Q: The target is the molybdopterin synthase sulfur carrier subunit from an unclassified Candidatus Bathyarchaeota.

Target sequence: MKTKARYFAAVREITGKQEETFEVPDKTTVKDLLLILSDKYGQSLRDYIFISGAEEPVSHLNFLLDGNNVSLMNGMKTALYEGCTFAIIPPVGGGSAE

Starting nanobody, numbered sequentially: QVQLVESGGGPVEAGGSLRLSCAASGRTDRIRNMAWFRQAPGKEREFLSVLWKAIDSTSIADSVKGRFTMSRDPAKITVYLQMNGLKPEDTAVYYCAAQTSPDGTLTSSPEYYDDWGQGTQVTVSS

Structure prediction before any mutation:
């Protein structure tokens, strides 16, 4: 299936892109897509998205699927669908001390 | 560079089955995707299936869904194509391909893949 990713702020700087179209397997989840992107863009993206040494994303990032926050769906297990747009939204103010 | 060697092709009667193998060697740590394509005489290469190594997941083309299945050996960089219910129109050279660079857009496109095997002939008699 074809999906689109949109990148903002630090994620846009790391990927060098505003958006990107992917072909991914059917039933690909948000977590699966984050793993695919981290494999493509390497340690810089992995360190930004995931808790160190884990496959769990940092809590201050928001992930949207067609404008809907996945935390209100099935979280990281939320399934993508044909033609959806996935967005990685850093917090306002970037790397604020938390 | 990745070296790819296909095997398991040959003659088969219609309705029969074959299992193709593709063994990868060289810089296999860099592989992101492995795929199967085929090319019948006078035709373009046709996408059959692809593996995403990062999530250990596969996709299969609609034209062969239900008959062909892609799998891998988790202990090594070897992928398989199980082909059931073979038809004369499945006669082609079957290619294994690998993508190792970060460039490219579509995993179903031959241009996405950096390295190709030499191919194995599958001939399905009626």
């Amino acid at each position: 299936m074809k999906t689109k990713a949109r990148y903002f702020a630090a994620v846009r700087e790391i990927t060098g892109k505003q958006e990107e179209t992917f072909e991914v397997p059917d039933k690909t989840t948000v977590k699966d897509l984050l793993l695919i992107l981290s494999d493509k863009y390497g340690q810089s993206l992995r360190d930004y998205i995931f808790i160190s040494g884990a496959e769990e994303p940092v809590s201050h990032l928001n992930f949207l699927l067609d404008g809907n926050n996945v935390s209100l769906m099935n979280g990281m297990k939320t399934a993508l669908y044909e033609g959806c747009t996935f967005a990685i939204i850093p917090p306002v103010g970037g790397g604020s001390a938390e | 560079q990745v070296q790819l060697v296909e095997s398991g092709g040959g003659p088969v009667e219609a309705g029969g089955s074959l299992r193709l193998s593709c063994a990868a060697s060289g810089r296999t740590d860099r592989i992101r995707n492995m795929a199967w394509f085929r090319q019948a005489p006078g035709k373009e290469r046709e996408f059959l299936s692809v593996l995403w190594k990062a999530i250990d997941s596969t996709s299969i083309a609609d034209s062969v869904k239900g008959r062909f299945t892609m799998s891998r050996d988790p202990a090594k960089i070897t992928v398989y194509l199980q082909m059931n219910g073979l038809k004369p129109e499945d006669t082609a050279v079957y290619y294994c391909a690998a993508q190792t660079s970060p460039d490219g857009t579509l995993t179903s496109s031959p241009e996405y893949y950096d390295d190709w095997g030499q191919g194995t002939q599958v001939t399905v008699s009626s």

A: All structures and binding outcomes here are computed predictions, not laboratory measurements.

Q: What does I55L do in the binder's CDR2?

A: I55 rests against the target's P25, D32, L35 and I36. The edit is predicted to diminish binding, so the starting design remains the incumbent. The mutant cannot be placed reliably on the target. Since leucine is just as large and hydrophobic, isoleucine's particular shape may matter.

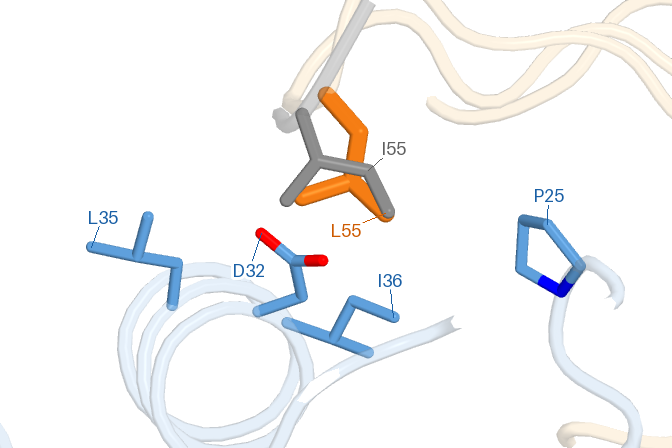
I55L beside target P25, D32, L35 and I36, with the old side chain gray, the new one orange and target residues blue. These views use one predicted model apiece and draw its polar contacts as dashes; the text counts only contacts that most of the models share.

Q: And S57L, in the same loop?

A: S57 lies against the target's P25. The predicted effect is negative, and serine stays. No dependable pose emerges, so crowding by the larger leucine is only a guess.

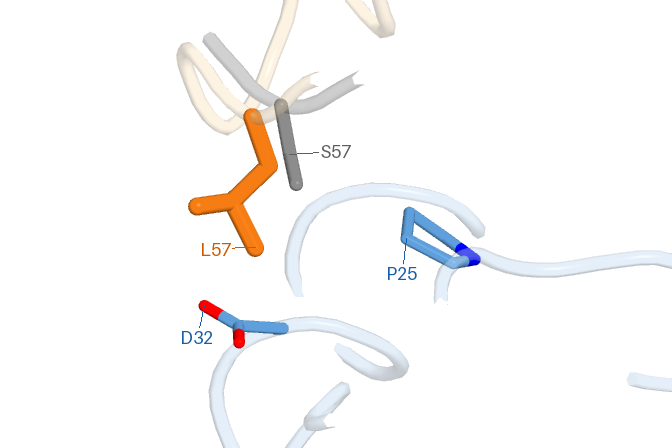
S57L with target P25 and D32.

Q: What about R32H in CDR1?

A: The binder's R32 only grazes the target's D39 and K40. This edit is predicted to boost binding, and the mutant becomes the incumbent. Histidine sits against D39 and hydrogen-bonds to it, while binder L106 gains contact with target K2. The compact ring probably meets this helix more readily than a long, flexible arginine.

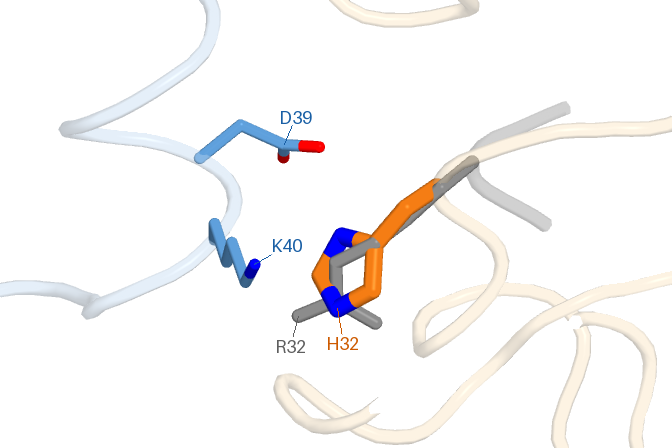
R32H with target D39 and K40.

Q: With H32 in place, how does T107A in CDR3 fare?

A: T107 hydrogen-bonds to the target's E23 through both backbone and side chain. Alanine is predicted to diminish binding and is dropped. The backbone bond survives, and the backbone of binder P102 gains a bond to target K17, but that apparently cannot make up for losing the hydroxyl.

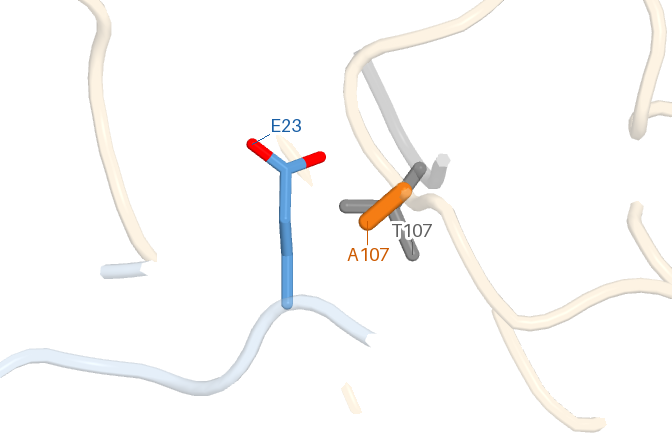
T107A with target E23.

Q: What happens next door with L106M?

A: L106 touches the target's K2 and E23. The predicted effect is neutral, so the incumbent stands. Methionine reaches the same residues, suggesting that one medium-sized hydrophobic chain serves as well as the other.

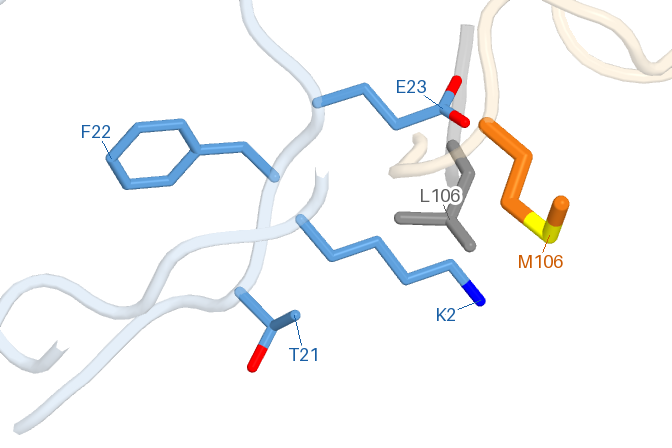
L106M with target K2, T21, F22 and E23.

Q: Back in CDR2, what comes of A54N?

A: A54 sits against D39 on the target's helix. The predicted effect is strongly negative, and alanine is kept. Asparagine still touches D39 and hydrogen-bonds to the backbone of target L35, while binder K65 gains a salt bridge to target D26. However, binder W52 and P102 lose their hydrogen bonds to target E23 and K40, respectively, and L106 leaves target K2. The extra bulk may shift the whole binder.

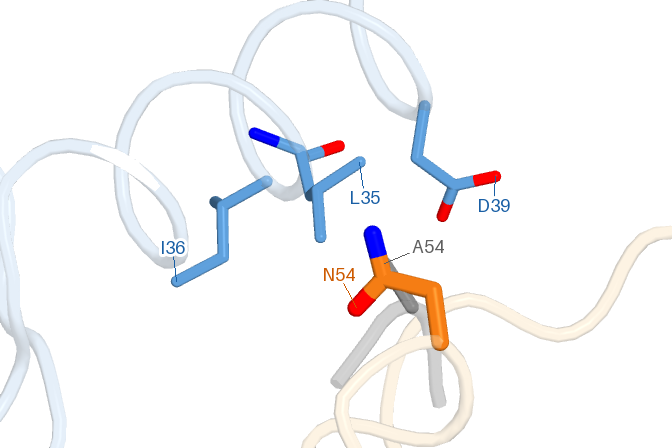
A54N with target L35, I36 and D39.

Q: And a charged residue there, A54E?

A: This replaces the same methyl group beside target D39. It is predicted to diminish binding, though less than asparagine, and is set aside. Glutamate contacts target L35 and D39 and forms a salt bridge with target R46, but binder W52 loses its bond to the target backbone. The bridge may partly offset the added bulk and the repulsion from D39.

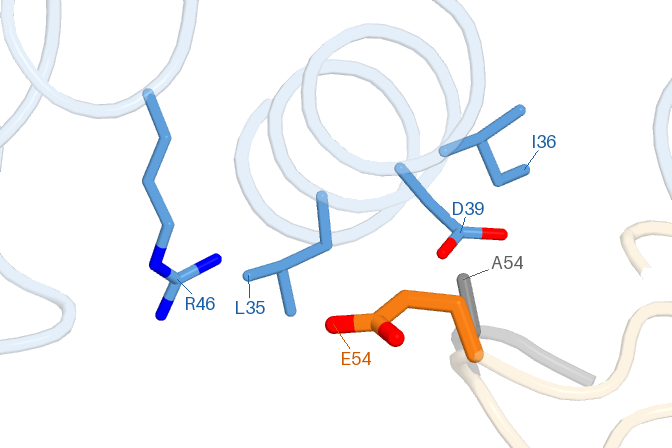
A54E with target L35, I36, D39 and R46.

Q: How does T107Y compare with the incumbent?

A: Threonine holds target E23 by backbone and side-chain hydrogen bonds. The predicted effect of tyrosine is negative, so T107 remains. The ring leans on E23 and the backbone bond persists, but the side-chain bond goes, probably because the new hydroxyl lies too far out. Binder W52 also loses its bond to E23, and L106 its contact with target K2.

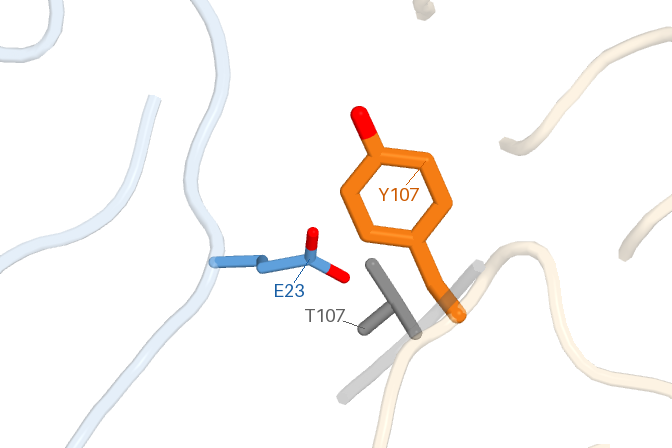
T107Y with target E23.

Q: What does A54F do?

A: It puts an aromatic ring where alanine meets target D39. This is predicted to diminish binding sharply and is discarded. There is no trustworthy pose to inspect, but with polar, acidic and aromatic replacements all faring worse, limited room is the likeliest reason.

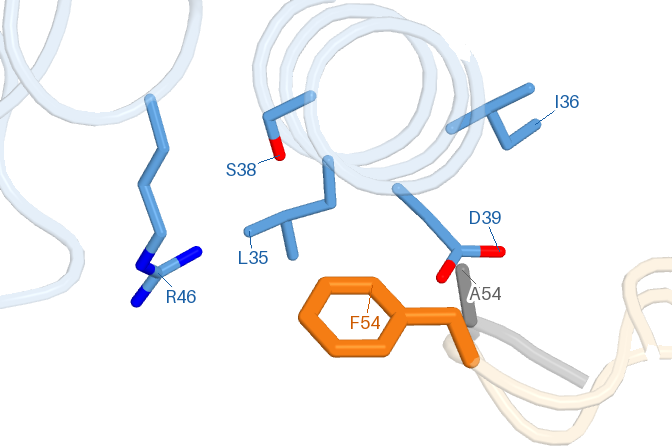
A54F with target L35, I36, S38, D39 and R46.

Q: What about L106D?

A: The leucine lies against target K2 and E23. Predicted binding is about unchanged, and the incumbent keeps leucine. Aspartate gives up those contacts and brings its negative charge near E23, and binder S108 loses its backbone bond to that glutamate. The contacts do not explain why this is tolerated.

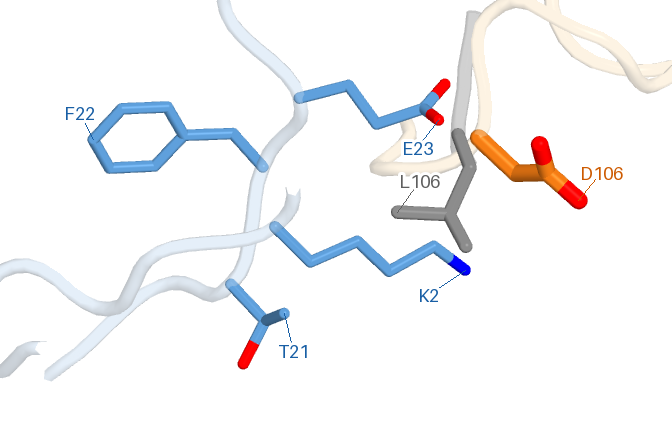
L106D with target K2, T21, F22 and E23.

Q: And S108I, further along CDR3?

A: S108 hydrogen-bonds to target E23 with its backbone and its hydroxyl. Here the predicted effect is large and negative, so serine stays. Isoleucine makes neither bond and hardly reaches E23, while binder L106 loses target K2. A bulky nonpolar group probably both removes a partner for the carboxylate and pushes the loop away.

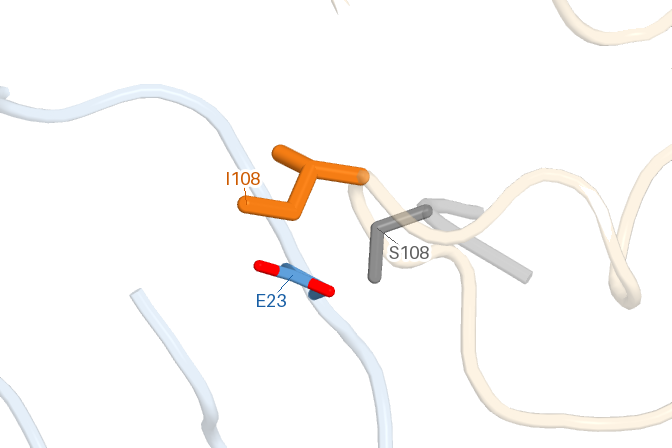
S108I with target E23.

Q: How does T107D turn out?

A: The edit replaces the threonine whose backbone and hydroxyl both bond to target E23. It is predicted to diminish binding and is not kept. Both bonds vanish, aspartate puts a like charge near E23, and binder S57 parts from target P25. Every replacement at 107 loses the side-chain bond, which points to a well-placed hydroxyl as the requirement.

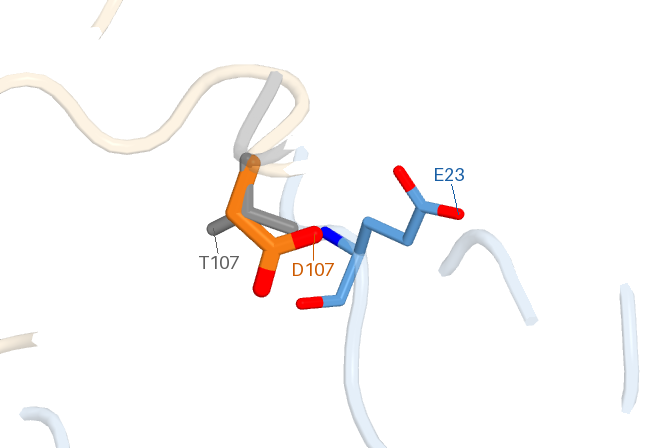
T107D with target E23.

Q: What does W52F change in CDR2?

A: W52 covers target E23, V24, P25 and I36 and hydrogen-bonds to the E23 backbone. The predicted effect is roughly neutral, leaving tryptophan in place. Phenylalanine retains V24, P25 and I36 but loses E23, and binder S57 loses P25. Aromatic cover of this hydrophobic patch seems to matter more than the indole's hydrogen bond.

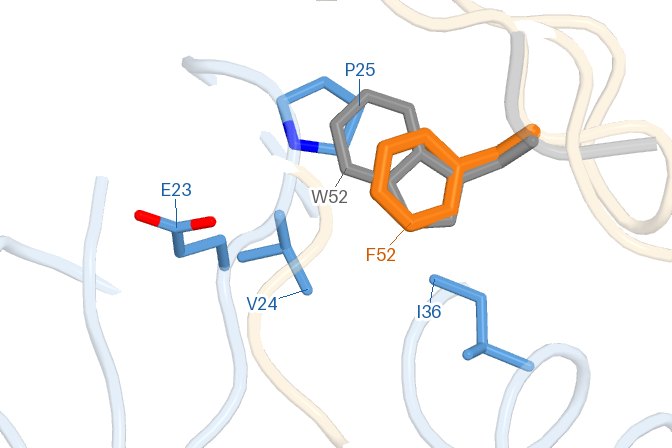
W52F with target E23, V24, P25 and I36.

Q: What about T105G in CDR3?

A: T105 has no consistent contact with the target. Glycine is predicted to boost binding and joins H32 in the incumbent. It only brushes target T21, F22 and E23, but its neighbours rearrange: the backbone of binder G104 bonds to target E20, and binder Y112 replaces P102 as a hydrogen-bond partner of target K40. A small, flexible residue may let the loop settle along the target's strand.

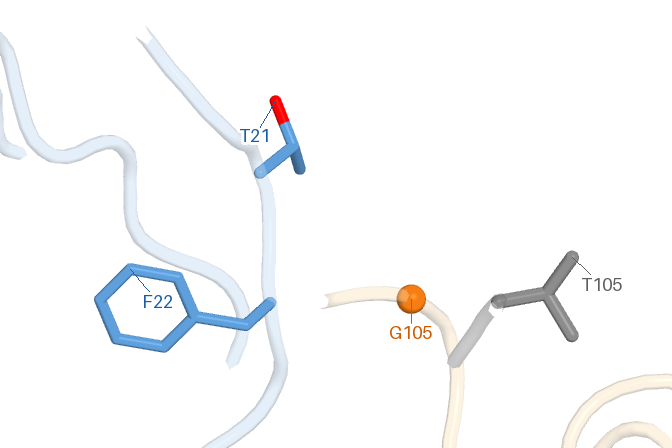
T105G with target T21 and F22.

Q: On that background, what does P102K do?

A: P102, in CDR3, rests on the target's Y41. Predicted binding stays about level, so the edit is not adopted. Lysine finds no lasting partner. Binder D103 forms a salt bridge with target K40 but also nears the like-charged target E20, and the hydrogen bonds from binder G104 and Y112 disappear. Gains and losses plausibly cancel.

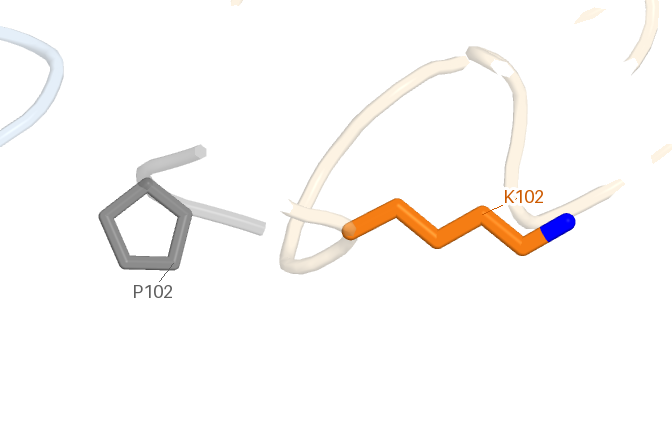
P102K, with the old binder laid onto the new pose and no target residue near enough to draw.

Q: And S59I in CDR2?

A: S59 makes only glancing contact with target P25. The predicted effect is positive, making this mutant the incumbent. Isoleucine lies across target E23, V24 and P25, and binder W52 shifts its packing from E23 to target F22. Binder G104 and Y112 lose their hydrogen bonds, but the broader nonpolar contact appears to outweigh that.

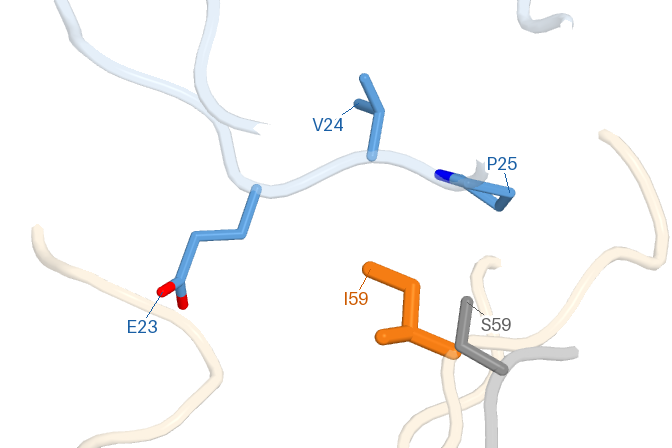
S59I with target E23, V24 and P25.

Q: What does P102K do with I59 present?

A: In this incumbent, P102 touches target K40 and Y41, and its backbone bonds to target K17. The edit is predicted to boost binding and is carried forward. Lysine again has no stable contact, but binder D103 forms salt bridges with both K17 and K40, despite nearing target E20. Removing proline may free the loop to position D103, and this time the G104 and Y112 bonds are not there to lose.

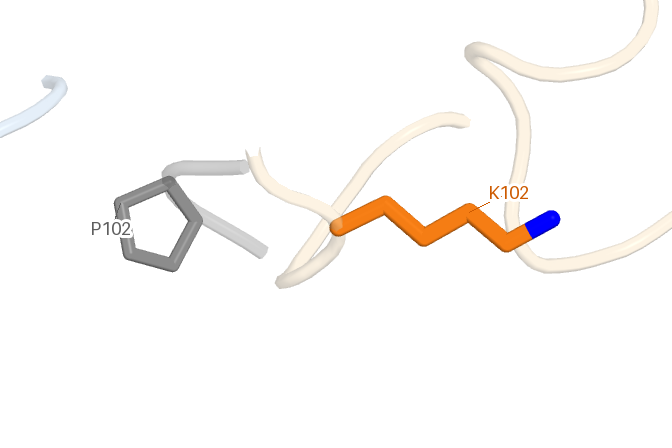
P102K in the I59 background, with the old binder laid onto the new pose and no target residue within drawing range.

Q: Which design is best overall?

A: The one carrying R32H/S59I/P102K/T105G. Together these edits are predicted to boost binding greatly over the start, and the interface is modelled with confidence.

Final sequence: QVQLVESGGGPVEAGGSLRLSCAASGRTDRIHNMAWFRQAPGKEREFLSVLWKAIDSTIIADSVKGRFTMSRDPAKITVYLQMNGLKPEDTAVYYCAAQTSKDGGLTSSPEYYDDWGQGTQVTVSS

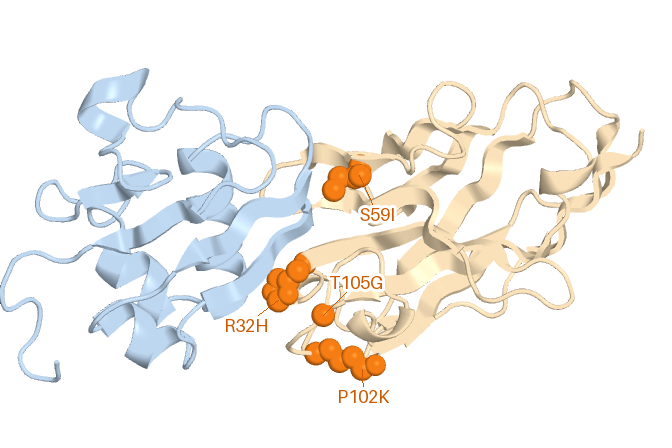
The final complex, with the target pale blue, the binder pale orange and side chains that differ from the start as orange spheres.

Q: So what does this target want from a binder?

A: The predictions favor small hydroxyl side chains at binder positions 107 and 108, hydrogen-bonding to target E23. They also favor nonpolar cover around target V24, P25 and I36, supplied by an aromatic ring at binder position 52 and isoleucines at 55 and 59. Against the helix bearing target D39, they prefer the binder's compact H32 and tiny A54.

In CDR3, they favor glycine at 105 and, once I59 is present, lysine over proline at 102, probably because loop shape determines whether D103 reaches target K17 and K40. Binder position 106 tolerates both methionine and aspartate.

They argue against enlarging A54, putting leucine at 55 or 57, or replacing T107 or S108. A new hydrogen bond or salt bridge does not by itself raise predicted affinity, and an edit that is neutral in one background can deserve another look once the interface changes.